Student: The target is holo-[acyl-carrier-protein] synthase from Treponema.

Target sequence: MILGLGIDIVEVSRLEKWLNDKKLLERFFNKEELEYVLSKRDGAAPSLAVRFAAKEAFGKALGTGLAGIELKDIAVANDKTGRPFLELFGTALQALKEKGGASIHLSLTHEKTTAAAVVIIEG

Starting minibinder: LSADDRRIVRLIFYLPQQDGENPDDMIELLKVYDAEQRARVIDAVAERGLPPKVVAQLREAFQ

In silico complex, binder last:
């Protein structure tokens, strides 16, 4: 049963300036996300933007936003075939359990200037 | 406020506020924006109920 759905769209240029501030990146993204993003060179900004959109989309799928949830506890990871999925830790995992969520579906896309993410929570 | 301004406002409210202080994460976020955008965002979070002591610290950091 679908418990929630969230979508977020982020303009890539608005996050480009974050790439120059390691402390800021580490505040909102976990280490594995940042290693992946920074490995992309020219693709770092859209990769960062789509991961940020995923965190916001998760908050929308919860129906409560992200108040009380650490953003780095919502991590985009990639499986063996390169498919993205959400890993949840700490405050984010607690929020999923409280909503009665059993699984999460993630879809990401980006172009040069725009990044988008969709999150579905299933019970 | 622009959509970008509103996103920055949300991020400030996502950051935890420790007892009696610690806008360091908010200052780190605001550093990457220009003075006009910072001023708009600080005014907006003040209007939306960010504690006055924290607002004062943000204003002092960017005067």
């Amino acid at each position: 049963m679908i418990l929630g759905l969230g979508i977020d769209i982020v303009e890539v240029s608005r996050l480009e300036k974050w790439l120059n501030d390691k402390k800021l990146l580490e505040r909102f993204f976990n280490k594995e996300e940042l290693e992946y993003v920074l490995s992309k060179r020219d693709g770092a900004a859209p990769s960062l933007a789509v991961r940020f959109a995923a965190k916001e989309a998760f908050g929308k799928a919860l129906g409560t936003g992200l108040a009380g949830i650490e953003l780095k506890d919502i991590a985009v990871a990639n499986d063996k075939t390169g498919r993205p999925f959400l890993e949840l830790f700490g405050t984010a995992l607690q929020a999923l359990k409280e909503k009665g969520g059993a699984s999460i579906h993630l879809s990401l896309t980006h172009e040069k200037t725009t990044a988008a993410a969709v999150v579905i929570i299933e019970g | 406020l622009s959509a970008d301004d509103r996103r920055i406002v949300r991020l400030i409210f996502y950051l935890p506020q420790q007892d009696g202080e610690n806008p360091d994460d908010m200052i780190e976020l605001l550093k990457v924006y220009d003075a006009e955008q910072r001023a708009r965002v600080i005014d907006a979070v003040a209007e939306r109920g960010l504690p006055p002591k924290v607002v004062a610290q943000l204003r002092e950091a960017f005067q």

Tutor: Every structure and outcome here is a computed prediction, with no laboratory measurement behind it.

Student: What does arginine 7 to tryptophan do in the binder's first helix?

Tutor: It is expected to enhance affinity. Arg7 forms a salt bridge with the target's Asp8, hydrogen-bonds to its Ile9 backbone and touches its Phe52. Trp7 gives up the polar links and lies against the target's Arg14, Leu15, Trp18 and Phe52. A broad aromatic ring probably suits this largely nonpolar patch better. This variant becomes the template, the design that further replacements build on.

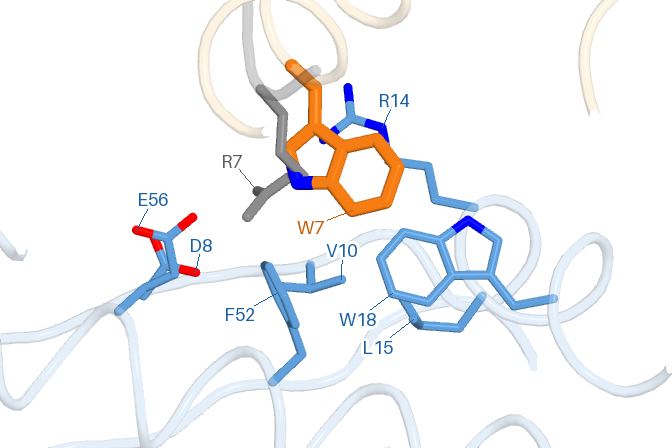
Arginine 7 to tryptophan, with the old side chain gray, the new one orange and target residues, including Arg14, Leu15, Trp18 and Phe52, blue. The close-ups each come from a single predicted structure, whose polar contacts are dashed; the text follows the consensus of the predictions, so the two can differ.

Student: What about tryptophan 7 to arginine together with tyrosine 14 to asparagine?

Tutor: The pair is expected to reduce affinity sharply, and no reliable binding arrangement emerges. In the template, the binder's Tyr14 hydrogen-bonds to the target's Glu56 and rests against its Leu66 and Leu71. Since the starting design docks with Arg7, suspicion falls on Asn14, probably too short and polar for those leucines.

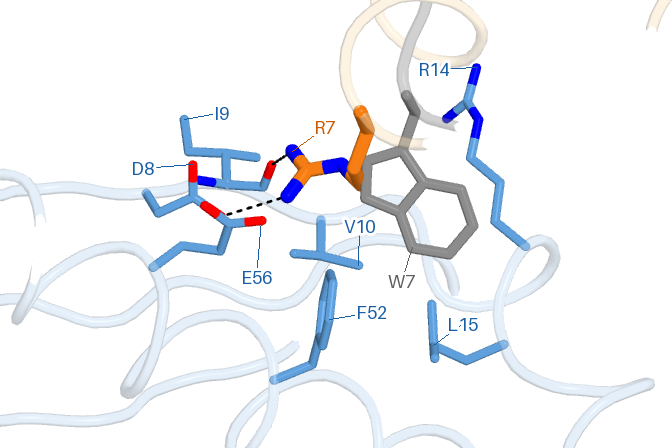
Tryptophan 7 to arginine, near the target's Asp8, Ile9 and Phe52.

Student: And leucine 29 to tyrosine, in the second helix?

Tutor: A large drop in affinity is expected, with the binder's placement left uncertain. Its Leu29 nestles against the target's Trp18 and Leu24. Tyrosine is longer and ends in a polar hydroxyl, so it may not fit that nonpolar spot.

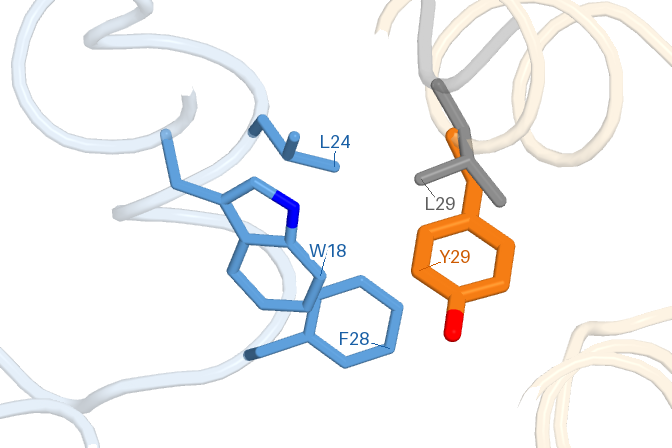
Leucine 29 to tyrosine, beside the target's Trp18, Leu24 and Phe28.

Student: How do alanine 3 to lysine and glutamate 28 to isoleucine fare together?

Tutor: Expected affinity stays about the same. Lys3, in the first helix, gains a salt bridge to the target's Glu11 but sits near its positive Arg14. Ile28, in the second, removes a negative charge beside the target's Asp21 and still touches its Lys23 and Leu24. The effects may cancel or simply be small, and the template stays.

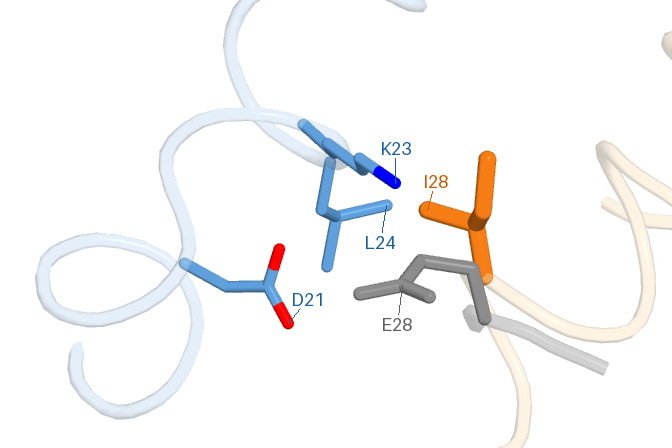
Glutamate 28 to isoleucine, near the target's Asp21, Lys23 and Leu24.

Student: What happens with arginine 10 to histidine?

Tutor: This replacement is expected to reduce affinity. From the first helix, Arg10 makes a salt bridge with the target's Glu56, whereas His10 offers only a hydrogen bond. Histidine is shorter and usually uncharged, so the lost charge pairing is the likely cost.

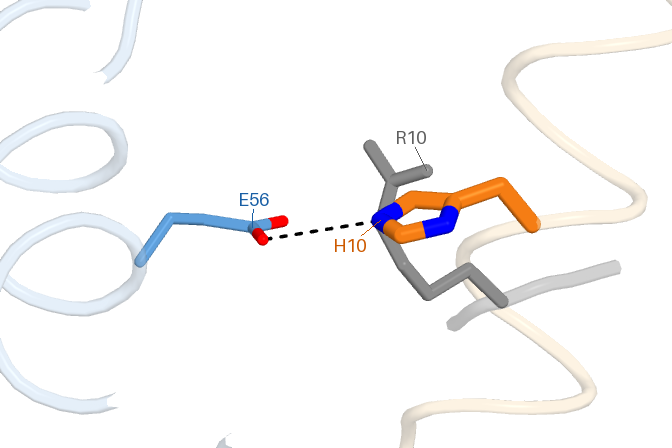
Arginine 10 to histidine, with the target's Glu56.

Student: Suppose we combine arginine 10 to leucine with leucine 15 to threonine.

Tutor: That is expected to reduce affinity greatly, and the binder finds no dependable position. Leucine cannot pair with the target's Glu56, and threonine offers less nonpolar surface where the binder's Leu15 meets the target's Arg27 and Phe28. Either replacement, or both, could be responsible.

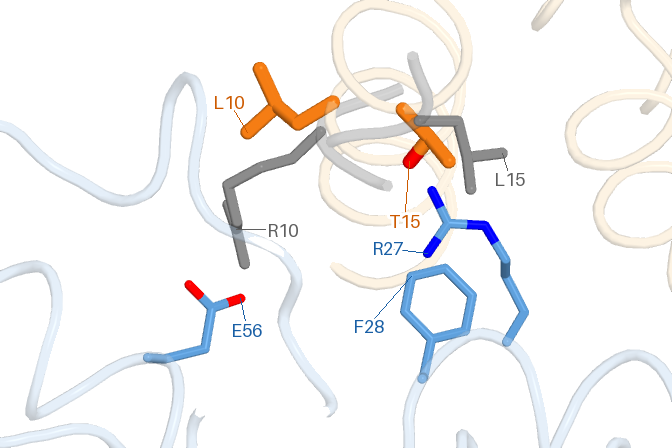
Arginine 10 to leucine and leucine 15 to threonine, overlaid on the template's pose, with the target's Arg27, Phe28 and Glu56.

Student: What about leucine 29 to glutamate?

Tutor: Affinity is expected to fall steeply, with no trustworthy complex predicted. Glutamate would put a charge against the target's Trp18 and Leu24, and shielding a charge from water is costly. Taken with the tyrosine variant, this suggests the site prefers a compact, fully nonpolar side chain.

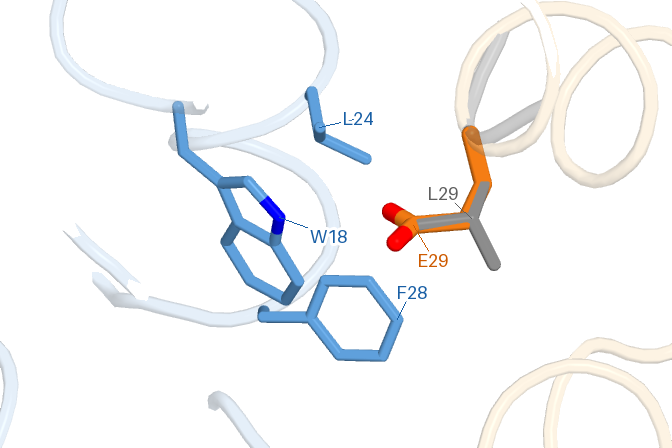
Leucine 29 to glutamate, overlaid on the template's pose, with the target's Trp18, Leu24 and Phe28.

Student: And isoleucine 12 to valine with proline 16 to alanine, both in the first helix?

Tutor: Together they are expected to enhance affinity greatly. Their own contacts don't explain it: position 12 has no consistent target partner before or after, and Ala16 loses Pro16's contact with the target's Arg27. However, the binder's Tyr14 leaves the target's Glu56, meets its Phe28 and hydrogen-bonds to the backbone of its Ile69 and Leu71.

Proline disrupts helical hydrogen bonding, so removing it might let the helix settle differently, but neither replacement can be credited separately. Both are carried into the new template.

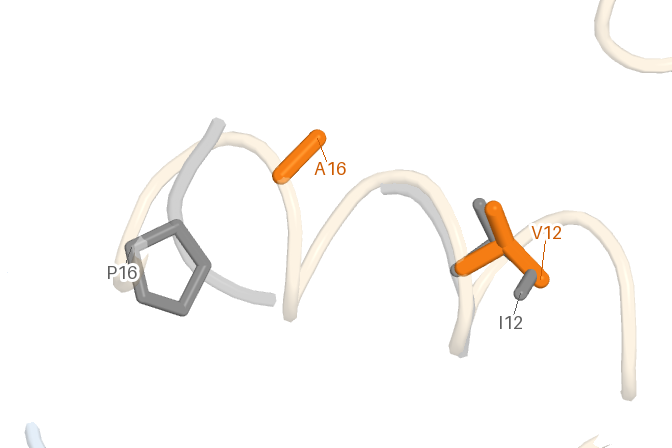
Isoleucine 12 to valine and proline 16 to alanine, with the earlier binder overlaid on the variant's pose and no target residue close enough to draw.

Student: How does leucine 29 to glutamate behave on this template?

Tutor: Again it is expected to reduce affinity severely, and the docking becomes unreliable. The template's Leu29 still sits against the target's Trp18 and Leu24, and the changes in the first helix apparently cannot offset a charge there.

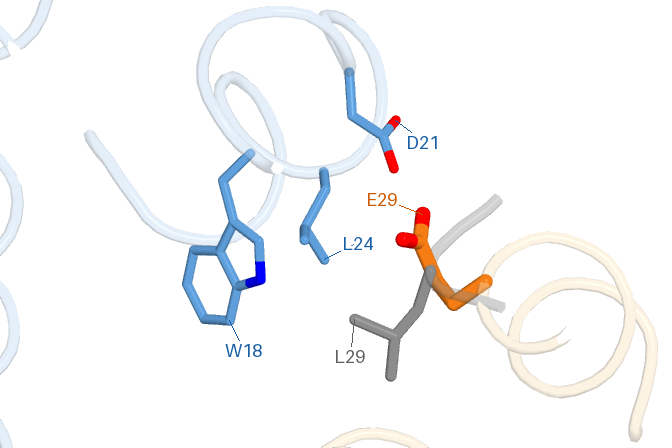
Leucine 29 to glutamate, near the target's Trp18, Asp21 and Leu24.

Student: What does leucine 11 to phenylalanine do?

Tutor: Lower affinity is expected. In the first helix, Leu11 touches the target's Trp18 and Phe52, while Phe11 keeps only Phe52. Both side chains are hydrophobic, so shape probably matters: the rigid ring may fit less well between the target's aromatics.

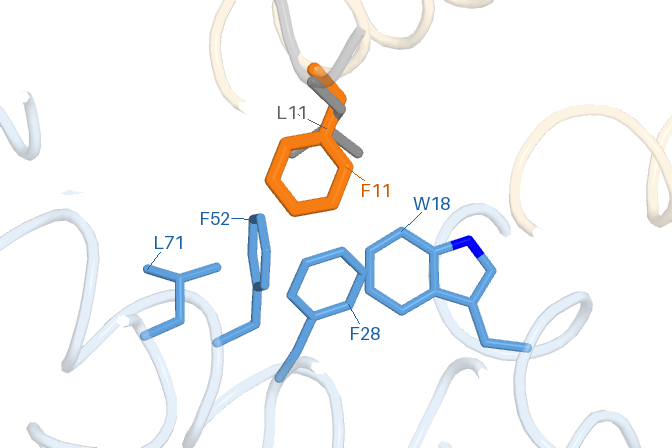
Leucine 11 to phenylalanine, among the target's Trp18, Phe28, Phe52 and Leu71.

Student: And leucine 11 to valine alongside leucine 15 to phenylalanine?

Tutor: This combination is expected to reduce affinity. Val11 keeps the target's Trp18 but trades its Phe52 for Phe28. Phe15 meets the target's Arg27 and Phe28, just as leucine does. Losing Phe52 may matter, though the bulkier residue at 15 could also contribute.

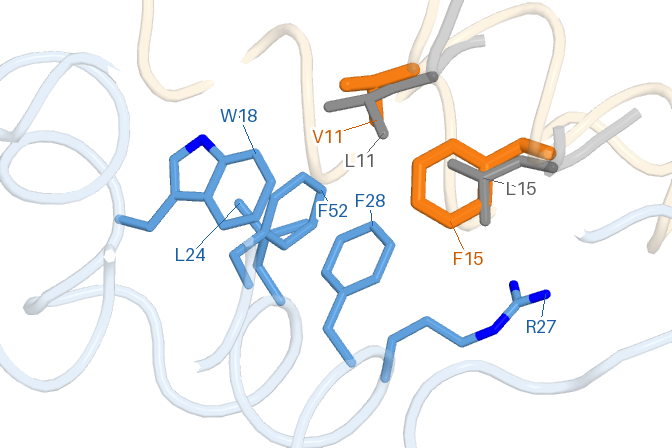
Leucine 11 to valine and leucine 15 to phenylalanine, with the target's Trp18, Arg27, Phe28 and Phe52.

Student: What about alanine 3 to lysine by itself?

Tutor: It is expected to leave affinity essentially unchanged. Both side chains merely graze the target's Arg14, and the salt bridge to its Glu11 does not appear here. Position 3 seems peripheral, and the template keeps alanine.

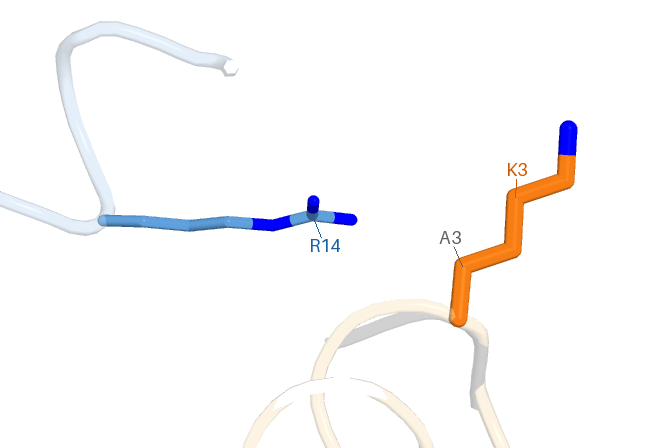
Alanine 3 to lysine, beside the target's Arg14.

Student: How does tryptophan 7 to arginine fare with tyrosine 14 to tryptophan?

Tutor: Expected affinity drops a long way. Arg7 forms salt bridges with the target's Asp8 and Glu56 but gives up the ring's contacts with its Arg14, Leu15 and Trp18. Trp14 spreads across the target's Arg27, Phe28 and the loop from Leu66 to Glu70, and its backbone hydrogen bonds go to Leu66 and Ile69 instead of Ile69 and Leu71. Losing Trp7 plausibly accounts for some of the drop, but Trp14's share is unknown.

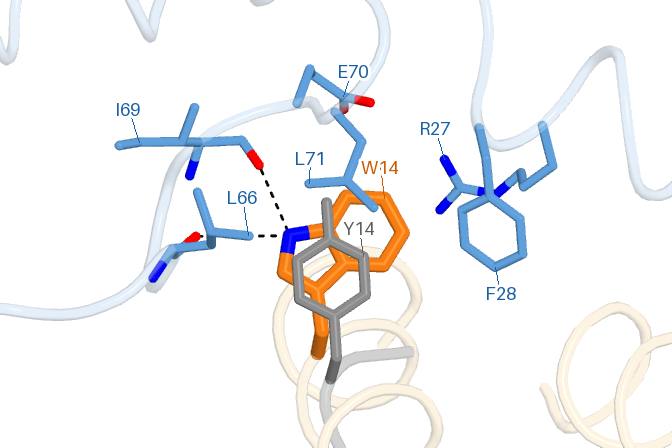
Tyrosine 14 to tryptophan, with the target's Arg27, Phe28, Leu66, Ile69 and Leu71.

Student: What happens with glutamine 18 to asparagine?

Tutor: No real change in affinity is expected. Gln18, in the first helix, hydrogen-bonds to the target's Glu70 and Gly68 backbone, while the shorter Asn18 only brushes that loop. Those bonds may be worth little because water can substitute for them. Glutamine stays.

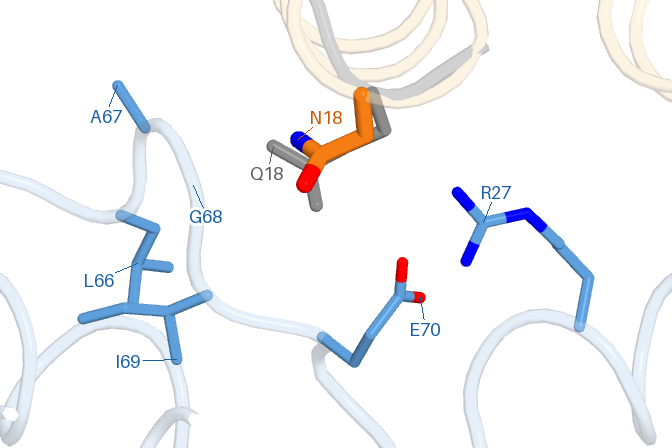
Glutamine 18 to asparagine, near the target's Arg27, Gly68, Ile69 and Glu70.

Student: And glutamate 28 to glutamine?

Tutor: Affinity is expected to hold roughly steady. Gln28 swaps a like-charge encounter with the target's Asp21 for a hydrogen bond and keeps touching its Lys23 and Leu24. That looks favorable, but the repulsion may be mild to begin with, so the template retains glutamate.

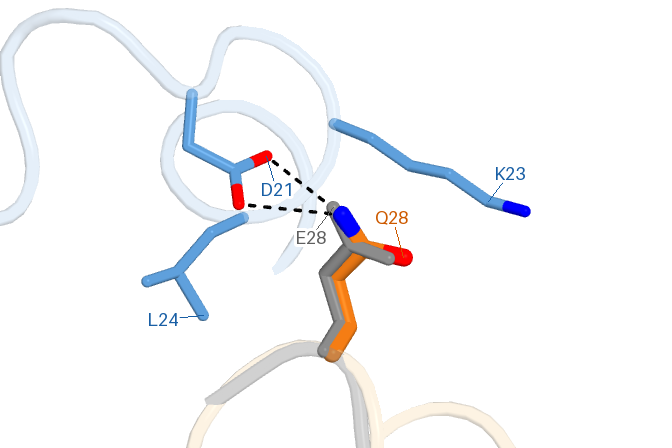
Glutamate 28 to glutamine, with the target's Asp21, Lys23 and Leu24.

Student: What about glutamate 28 to leucine plus tyrosine 33 to asparagine?

Tutor: They are expected to reduce affinity substantially. Leu28 retains only the target's Lys23. Tyr33, in a binder loop, lies along the target's Lys17 and hydrogen-bonds to its Trp18, whereas Asn33 scarcely reaches Lys17. The binder's Gln18 also loses its hydrogen bonds. Because position 28 tolerates other replacements, losing Tyr33 is the likelier cause, though this variant cannot establish that.

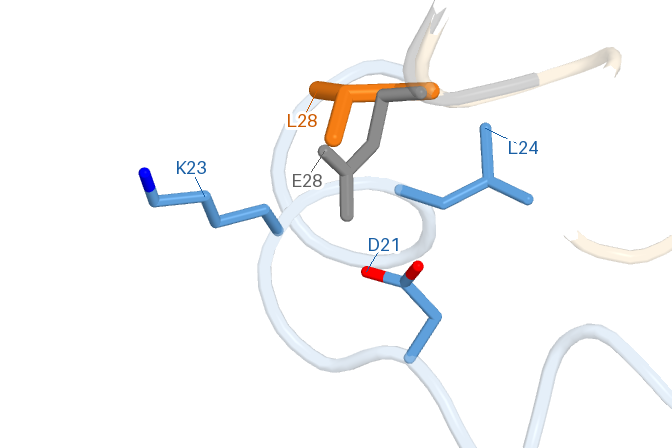
Glutamate 28 to leucine, beside the target's Asp21, Lys23 and Leu24.

Student: And tyrosine 14 to leucine with lysine 31 to asparagine?

Tutor: Here affinity is expected to decline. Leu14 keeps the target's Leu66 and Leu71 but loses its Phe28 and, lacking a hydroxyl, the backbone hydrogen bonds. Lys31, in the second helix, only skims the target's Asp21, and Asn31 has no lasting contact. Position 14 therefore seems the more probable source, although the two changes come together.

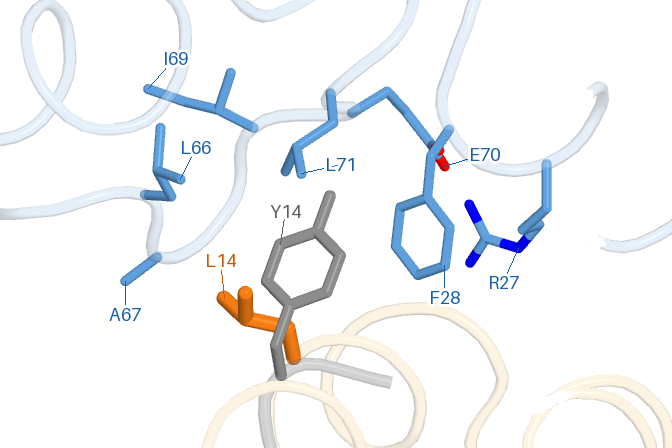
Tyrosine 14 to leucine, with the target's Phe28, Leu66, Ile69 and Leu71.

Student: What does glutamine 18 to valine do?

Tutor: It is expected to make little difference to affinity. Val18 cannot make glutamine's hydrogen bonds to the target's Gly68 and Glu70, and the binder's Asp19 now lies near that like-charged glutamate. As with asparagine, those bonds appear dispensable, and the template is unchanged.

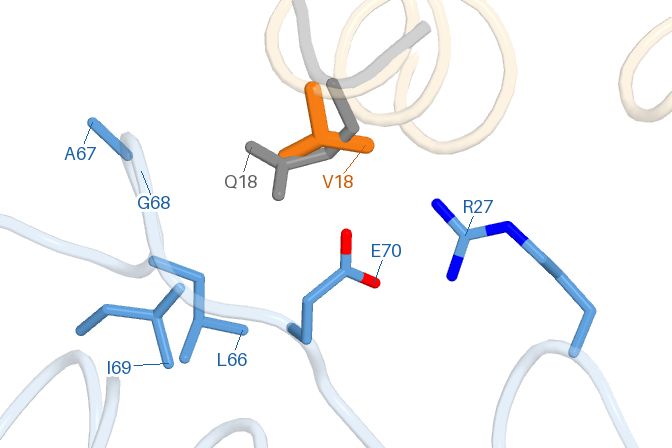
Glutamine 18 to valine, near the target's Arg27, Gly68, Ile69 and Glu70.

Student: Which design is best overall?

Tutor: The template carrying arginine 7 to tryptophan, isoleucine 12 to valine and proline 16 to alanine. Its interface is confidently predicted, and it is expected to enhance affinity greatly over the start.

Final sequence: LSADDRWIVRLVFYLAQQDGENPDDMIELLKVYDAEQRARVIDAVAERGLPPKVVAQLREAFQ

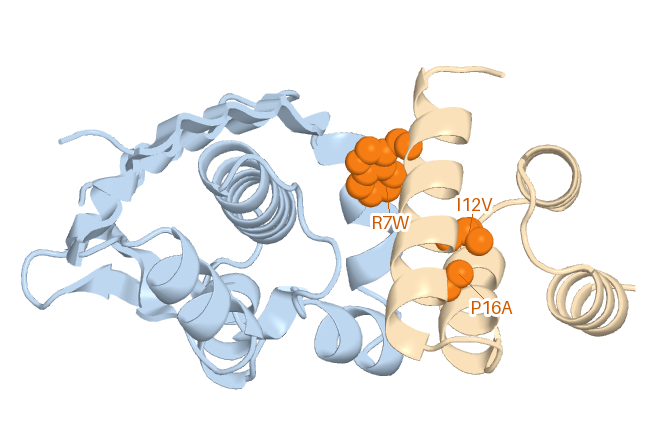
The whole final complex, with the target pale blue, the binder pale orange and side chains that differ from the start as orange spheres.

Student: So what does this target want from a binder?

Tutor: The predictions favor well-fitted nonpolar side chains on the surface around the target's Trp18, Leu24, Phe28 and Phe52. On the binder, that means tryptophan at 7 and leucine at 11 and 29, probably also at 15. They favor arginine at 10 to pair with the target's Glu56, and tyrosine at 14 for its mix of ring contacts and hydrogen bonds to the target's backbone. Val12 and Ala16 are favored as a pair, and Tyr33 looks worth keeping. The binder's Asp4, Asp19 and Asp25 form salt bridges with the target's Arg14 or Arg27, though their value is untested.

Binder positions 3, 18 and 28 appear tolerant, with no predicted gain from the replacements tried. The predictions argue against glutamate or tyrosine at 29, phenylalanine at 11, losing the charge at 10, and giving up the aromatic rings at 7, 14 or 33, with the evidence for 14 and 33 coming only from paired replacements.